The starting design was a 92-residue minibinder that lay with its second and third helices against a bacterial response regulatory domain-containing protein. All structures and binding outcomes described here came from computation, and none was measured.

Target sequence: MSAPTILVTDDDEAIREVVQMTLEIIAGWSVLTAASGAEAVEVARAHQPDAVLMDMMMPGMNGLEATAALAADETTRHIPVVLLTAKAQVDDAPGVRGVIAKPFAARELPAQMAELLGWPAP

Starting binder sequence: SDEMLRELVEEMRKVGYDLSELEKSLVYIIIDELDPERAEKDMRVLFKKKISIYMKREGGGGEEPPKAAVEKAAEAPMKRYREVLEERRRRQ

The predicted pose of the binder on its target:
């Protein structure tokens, strides 16, 4: 089986880069990145990742708005979204598979994603 | 390994690289890798990513710095990383 591809979306470049390394090193997953909600929508349409890790708080299009845009588009609505947020709970929304609370440790992130996505533990 | 992490964090700070808590947790995992060659590769990637972000911010425009410049800038922290590892082996 080939490694899944995750689209990591966060407007903070340092966080985005470290999360990319974490998933690549610990889980062996392939990672694409986006710096905004709008870019995440465009990248997801073009590259069809297996899942999106989406930061909640971004300027312009926030994580919920980006998730809604993905859910409304027939070409991307099958792609599960895991939100990164400081809030422990987010109202159910179309396309949101789960939530990972900030702060998180690098070792725990891939396992939490795999559990929420129904994937094998990495 | 906690002592090694603290030494490396302090040496990185001396050359202007503050590591976030997330970055520190990733460094800890890399240092614990059983394969030293893989650990060195992963550490180099981390340093290069952090240096690239720093260079973009210092350039004021967010343009990607040349890969050769990032690679060269990574030489000093990688040299220090290897020195810290060697010092710890001699103490054991």
């Amino acid at each position: 089986m080939s490694a899944p591809t995750i689209l990591v979306t966060d407007d903070d470049e340092a966080i985005r880069e470290v999360v990319q390394m974490t998933l690549e090193i610990i889980a062996g997953w392939s990672v694409l990145t986006a710096a905004s909600g709008a870019e995440a929508v465009e990248v997801a349409r073009a590259h069809q990742p297996d899942a999106v890790l989406m930061d909640m708080m971004m300027p312009g299009m926030n994580g919920l708005e980006a998730t809604a845009a993905l859910a409304a588009d027939e070409t991307t609505r099958h792609i599960p979204v895991v939100l990164l947020t400081a809030k422990a709970q987010v109202d159910d929304a179309p396309g949101v598979r789960g939530v990972i609370a900030k702060p998180f440790a690098a070792r725990e992130l891939p396992a939490q994603m795999a559990e929420l996505l129904g994937w094998p533990a990495p | 390994s906690d002592e090694m992490l603290r030494e490396l964090v302090e040496e990185m700070r001396k050359v202007g690289y503050d590591l976030s808590e997330l970055e520190k947790s990733l460094v800890y995992i890399i240092i614990d890798e059983l394969d030293p060659e893989r650990a060195e590769k992963d550490m180099r990637v981390l340093f290069k990513k952090k240096i690239s972000i720093y260079m973009k911010r210092e350039g004021g425009g967010g343009e990607e710095p040349p890969k050769a410049a990032v690679e060269k800038a990574a030489e000093a922290p990688m040299k220090r990383y290897r020195e810290v590892l060697e010092e710890r082996r001699r103490r054991q």

Helix 2 of the binder covered a largely nonpolar surface that included the target's Val18, Met21, Ile25, Ile26, Phe104 and Ala106. Helix 3 shared Met21 and Ile25 and extended to the target's acidic Glu13 and Glu17. Each candidate carried one mutation and was compared with the baseline, the best design up to that point.

The first candidate, L22K, replaced a helix 2 leucine that packed against the target's Val18, Phe104 and Ala106. Under L22K, predicted affinity for the target fell sharply. The binder could no longer be placed reliably, probably because burying a charge among nonpolar side chains was costly.

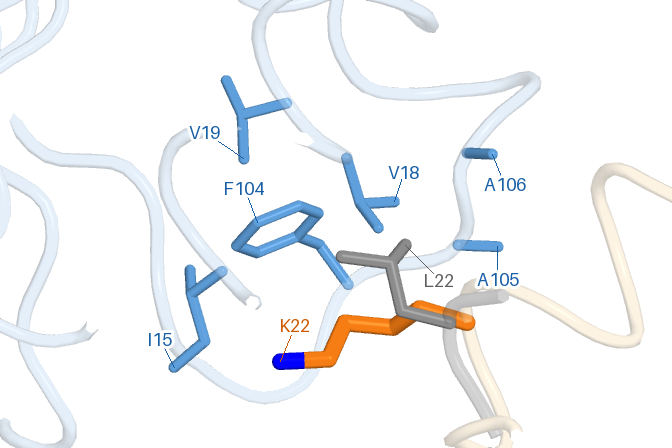
L22K is laid onto the earlier pose, with the old side chain gray, the new one orange, and target residues including Val18, Phe104 and Ala106 blue. Dashes in these pictures mark polar contacts in a single prediction; the description keeps to bonds found in a majority of the models.

V45R changed a helix 3 valine that rested on the target's Met21. Its computed effect on binding was strongly favorable. Arg45 kept that contact and formed salt bridges with the target's Glu17 and Glu24, while the binder's Lys49 switched its bridge from Glu17 to Glu13. Arginine's long stem and charged tip appeared to suit a methionine flanked by acids. This candidate became the baseline.

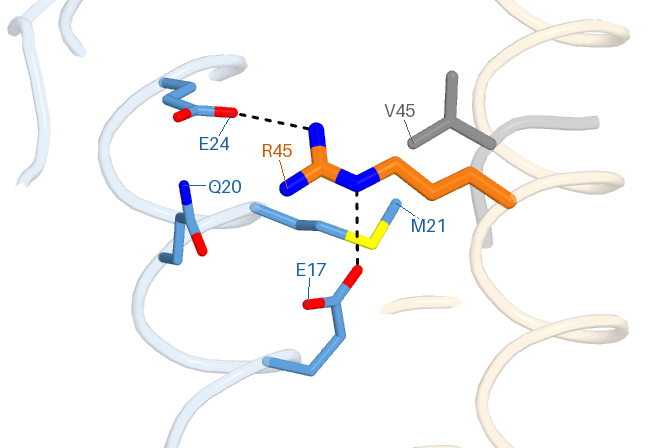
V45R is shown beside the target's Glu17, Met21 and Glu24.

In helix 2, E23L replaced a glutamate that lay against the target's Val18. With this mutation, binding was expected to be much poorer. No dependable bound arrangement emerged. Leucine would ordinarily suit a valine neighbor, so the original contact did not explain the loss.

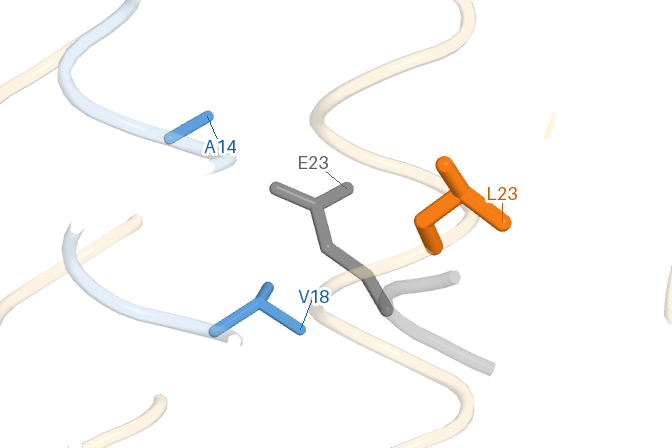
E23L is shown near the target's Ala14 and Val18.

I29V shortened a helix 2 side chain that touched the target's Ile26, Ala106 and Arg107. The candidate was predicted to bind about as avidly as the baseline. Val29 lost Ala106, but the binder's Ser25 gained a hydrogen bond to that residue's backbone, perhaps in compensation. Ile29 was retained.

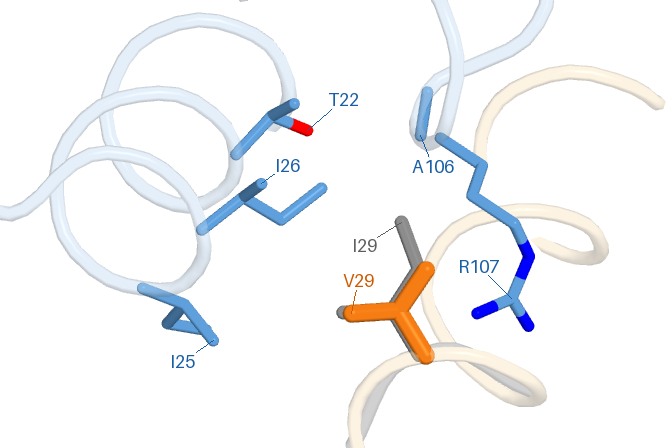
I29V appears with the target's Ile26, Ala106 and Arg107.

L26F put an aromatic ring in helix 2 where leucine met the target's Val18 and Met21. The modelled effect on binding was severely detrimental. The position of the binder became uncertain, suggesting that the site could not accept a ring in place of leucine's shape.

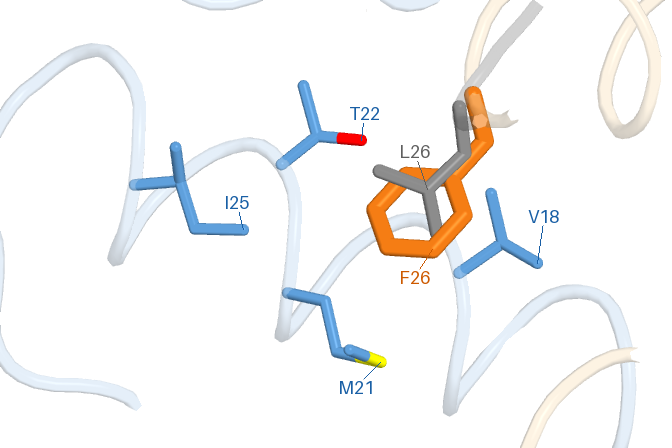
L26F is drawn among the target's Val18, Met21, Thr22 and Ile25.

S25Q lengthened a helix 2 residue that only grazed the target's Ala106 in the baseline. Under S25Q, predicted affinity rose. Gln25 both packed against Ala106 and hydrogen-bonded to its backbone, probably because glutamine reached this target loop more easily than serine. The mutation was carried forward, making the baseline V45R+S25Q.

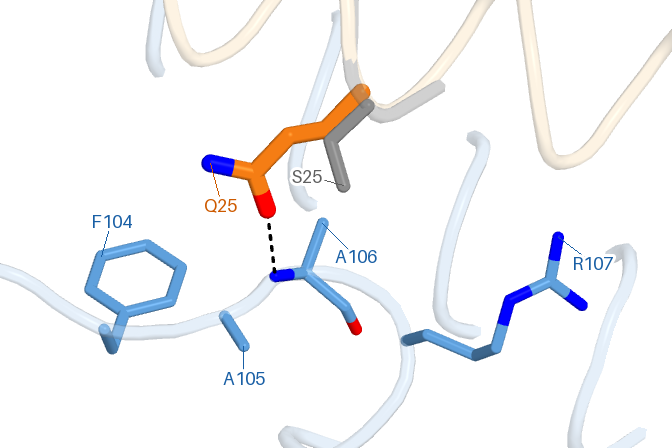
S25Q is shown beside target residues Phe104 through Arg107.

R45A cut back the binder arginine that spanned the target's Glu17, Met21 and Glu24. Its effect on binding was computed to be strongly unfavorable. Ala45 scarcely reached Met21 and made no salt bridges, and the binder's Lys49 lost its bridge to Glu13. The missing charge pairs were the likely cause.

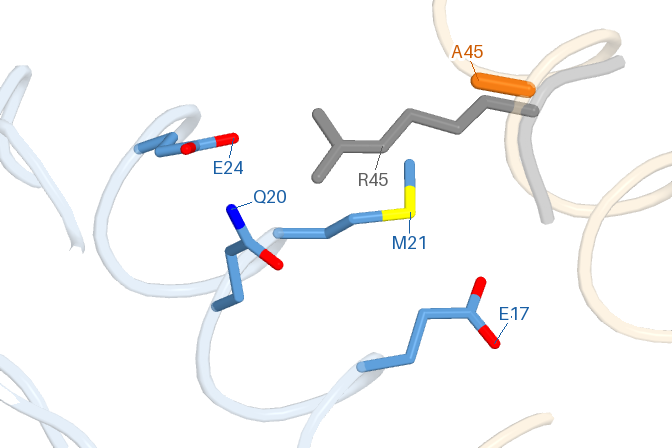
R45A appears with the target's Glu17, Met21 and Glu24.

E23M exchanged the binder glutamate next to the target's Val18 for a flexible, nonpolar side chain. Binding was expected to be far poorer as a result. As with leucine, the complex could not be modelled with confidence. Glutamate's polarity may have mattered here, although the contacts did not show how.

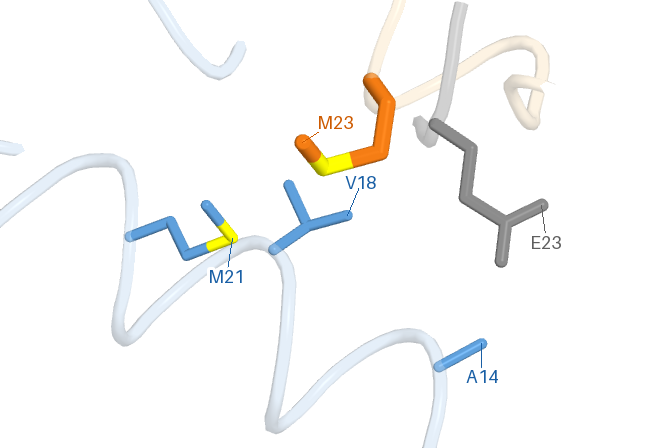
E23M is drawn near the target's Ala14, Val18 and Met21.

In helix 3, K56F replaced a lysine that formed a salt bridge with the target's Glu13. This candidate was predicted to bind about as avidly as the baseline. Phe56 found no lasting contact, but the binder's Glu64 no longer sat near the like-charged Glu13, so reduced repulsion may have offset the lost attraction. Lys56 stayed.

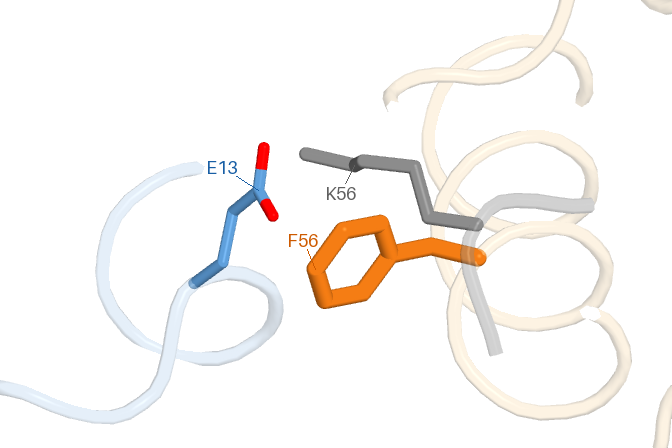
K56F is shown with the target's Glu13.

L22Y introduced tyrosine where the binder's leucine lay on the target's Val18 and Phe104. The modelled effect on binding was neutral. Tyr22 kept both partners, reached the target's Ile15 and Pro103, and hydrogen-bonded to the Phe104 backbone. Its ring apparently served the nonpolar patch about as well as leucine, which was kept.

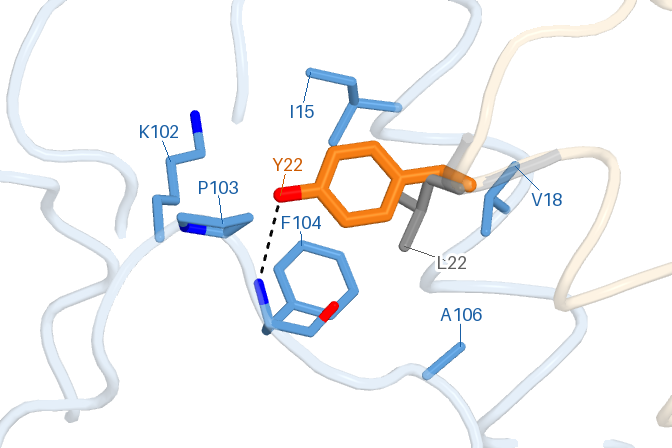
L22Y appears among the target's Ile15, Val18, Pro103 and Phe104.

L26P placed proline at the binder position resting on the target's Val18 and Met21. Under L26P, predicted affinity dropped steeply. No reliable placement was found. Proline lacks the amide hydrogen needed for helical bonding, so it probably disturbed helix 2 as well as removing leucine's packing.

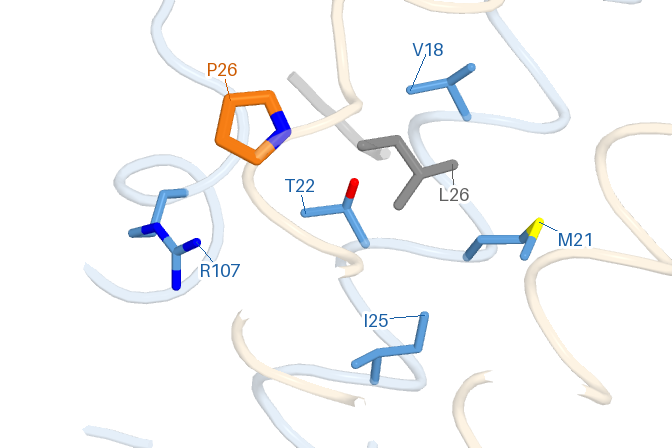
L26P is overlaid on the earlier pose near the target's Val18, Met21 and Thr22.

R45H substituted histidine for the binder arginine that paired with the target's Glu17 and Glu24 across Met21. Its computed effect on binding was highly unfavorable. His45 still touched Met21 but bridged neither glutamate. Being shorter and mostly uncharged at neutral pH, it seemed to supply only the packing that valine had offered.

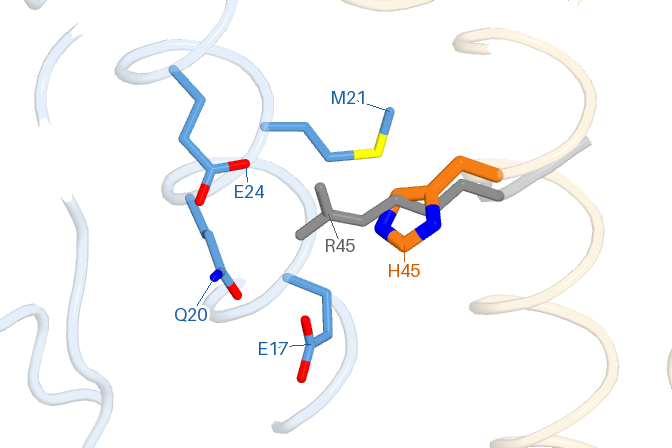
R45H is drawn beside the target's Glu17, Met21 and Glu24.

L26Q swapped the binder leucine on the target's Val18 and Met21 for a polar residue of similar size. With this change, binding was expected to be much poorer. The binder had no well-defined position, plausibly because these nonpolar neighbors offered an amide little in exchange for leaving water.

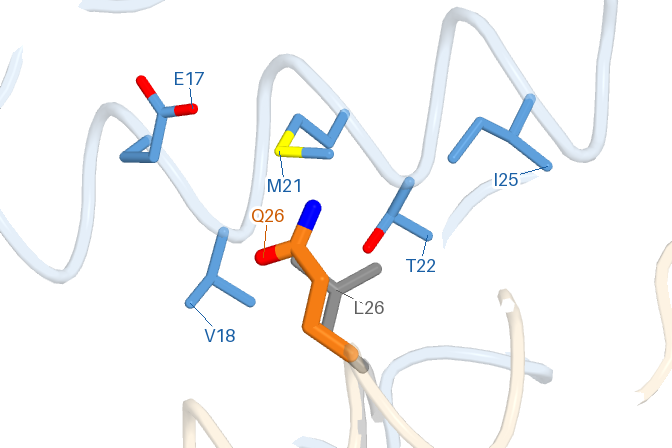
L26Q is shown among the target's Val18, Met21, Thr22 and Ile25.

I53Y enlarged a helix 3 residue that contacted the target's Glu13 and Ala14. The candidate was predicted to bind less avidly than the baseline. Tyr53 kept Glu13 but lost Ala14, suggesting a poorer fit for the ring, even though the binder's Glu64 was no longer close to Glu13.

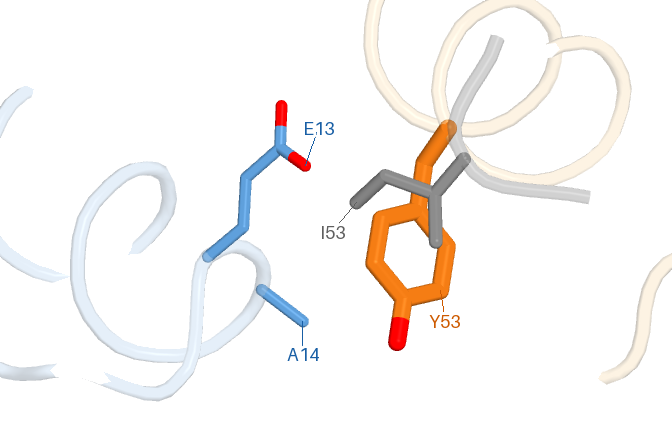
I53Y appears next to the target's Glu13 and Ala14.

K50L replaced a helix 3 lysine that had no persistent contact with the target. The modelled effect on binding was favorable. Leu50 only brushed the target's Ala14, too little to explain the gain, though an uncharged residue may have suited this edge of the interface. The baseline became V45R+S25Q+K50L.

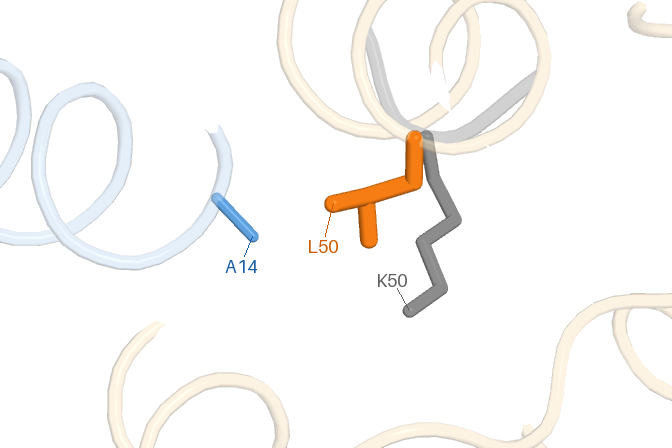
K50L is shown with the target's Ala14.

L50Y then exchanged that leucine, with its light touch on the target's Ala14, for tyrosine. Under L50Y, predicted affinity held steady. Tyr50 packed against the target's Ala14 and Glu17 and hydrogen-bonded to the backbones of Ala14 and Val18. The binder's Leu46 lost contact with Met21, however, which may have cancelled the benefit. Leu50 remained.

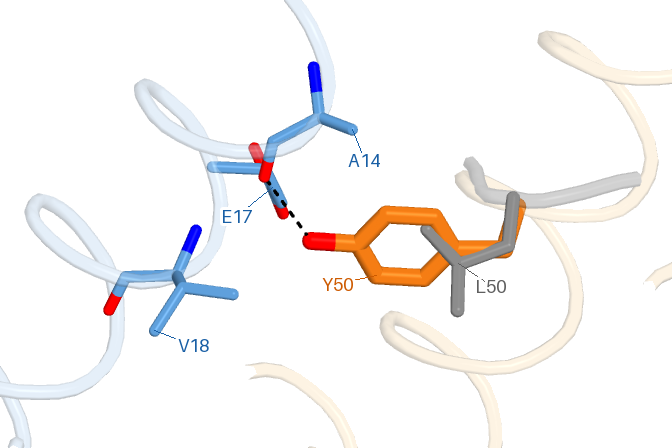
L50Y is drawn beside the target's Ala14, Glu17 and Val18.

L22E put an acid in place of the binder leucine that contacted the target's Val18, Phe104 and Ala106. Its effect on binding was computed to be strongly unfavorable. Glu22 retained only Phe104, and the binder's Arg45 lost its bridge to Glu17. Together with the lysine result, this suggested that the patch tolerated neither sign of charge.

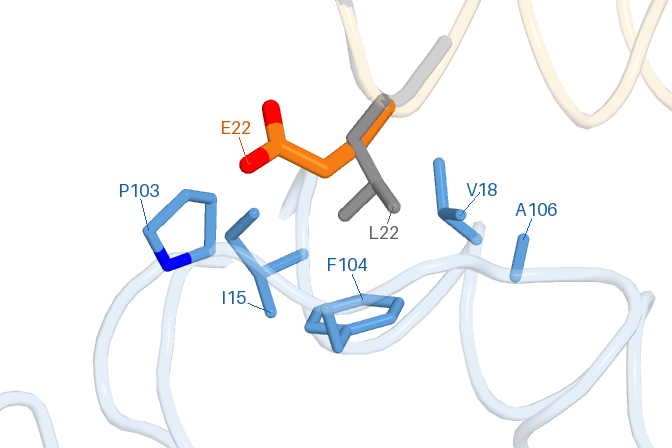
L22E appears among the target's Val18, Phe104 and Ala106.

In helix 3, D42Y replaced an aspartate lying against the target's Met21 and Ile25. With this mutation, binding was expected to be comparable. Tyr42 kept both contacts and hydrogen-bonded to the target's Glu24. Elsewhere, the binder's Glu33 gained a salt bridge to Arg107 while its Gln25 lost packing on Ala106. The changes apparently brought no net benefit, and Asp42 was kept.

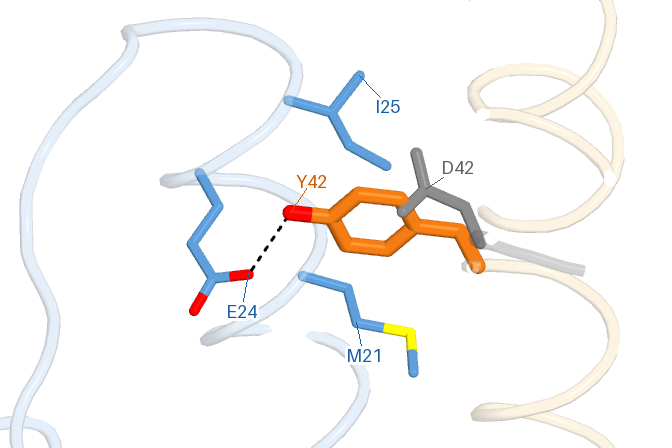
D42Y is shown near the target's Met21, Glu24 and Ile25.

L26G removed the binder side chain that lay on the target's Val18 and Met21. The candidate was predicted to bind far less avidly than the baseline. No trustworthy complex resulted, probably because glycine left a gap in the nonpolar contact and made the helix more flexible.

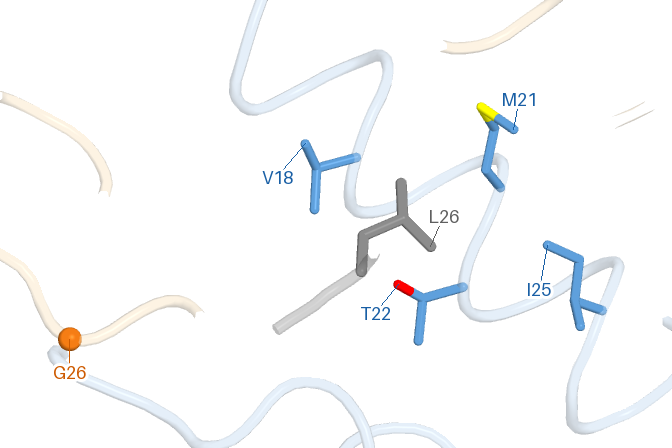
L26G is superimposed on the earlier pose with the target's Val18, Met21, Thr22 and Ile25.

The best design overall was V45R+S25Q+K50L. It was predicted to bind far better than the starting design, and its interface was modelled with confidence.

Final binder sequence: SDEMLRELVEEMRKVGYDLSELEKQLVYIIIDELDPERAEKDMRRLFKKLISIYMKREGGGGEEPPKAAVEKAAEAPMKRYREVLEERRRRQ

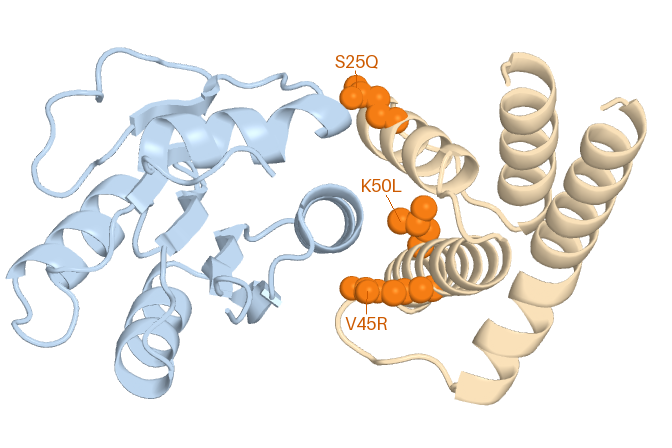
The whole final complex is shown with the target pale blue, the binder pale orange, and the side chains changed by V45R+S25Q+K50L as orange spheres.

For this target, the predictions favored a nonpolar center with polar partners around it. At the center, binder position 26 needed leucine against the target's Val18 and Met21, while position 22 accepted leucine or tyrosine beside Phe104. Around them, the preferred binder residues were arginine at 45 to bridge the target's Glu17 and Glu24, glutamine at 25 to reach the Ala106 backbone, isoleucine at 53, and leucine or tyrosine over lysine at 50. Binder positions 29, 42 and 56 each tolerated the one substitution tried.

The predictions argued against a charge at binder position 22, an aromatic, polar or helix-breaking residue at 26, a shorter, uncharged residue at 45, tyrosine at 53, and nonpolar replacements for Glu23. They also gave no reason to add bulk merely to gain contacts, since tyrosines at 22, 42 and 50 each touched more of the target without improving predicted binding.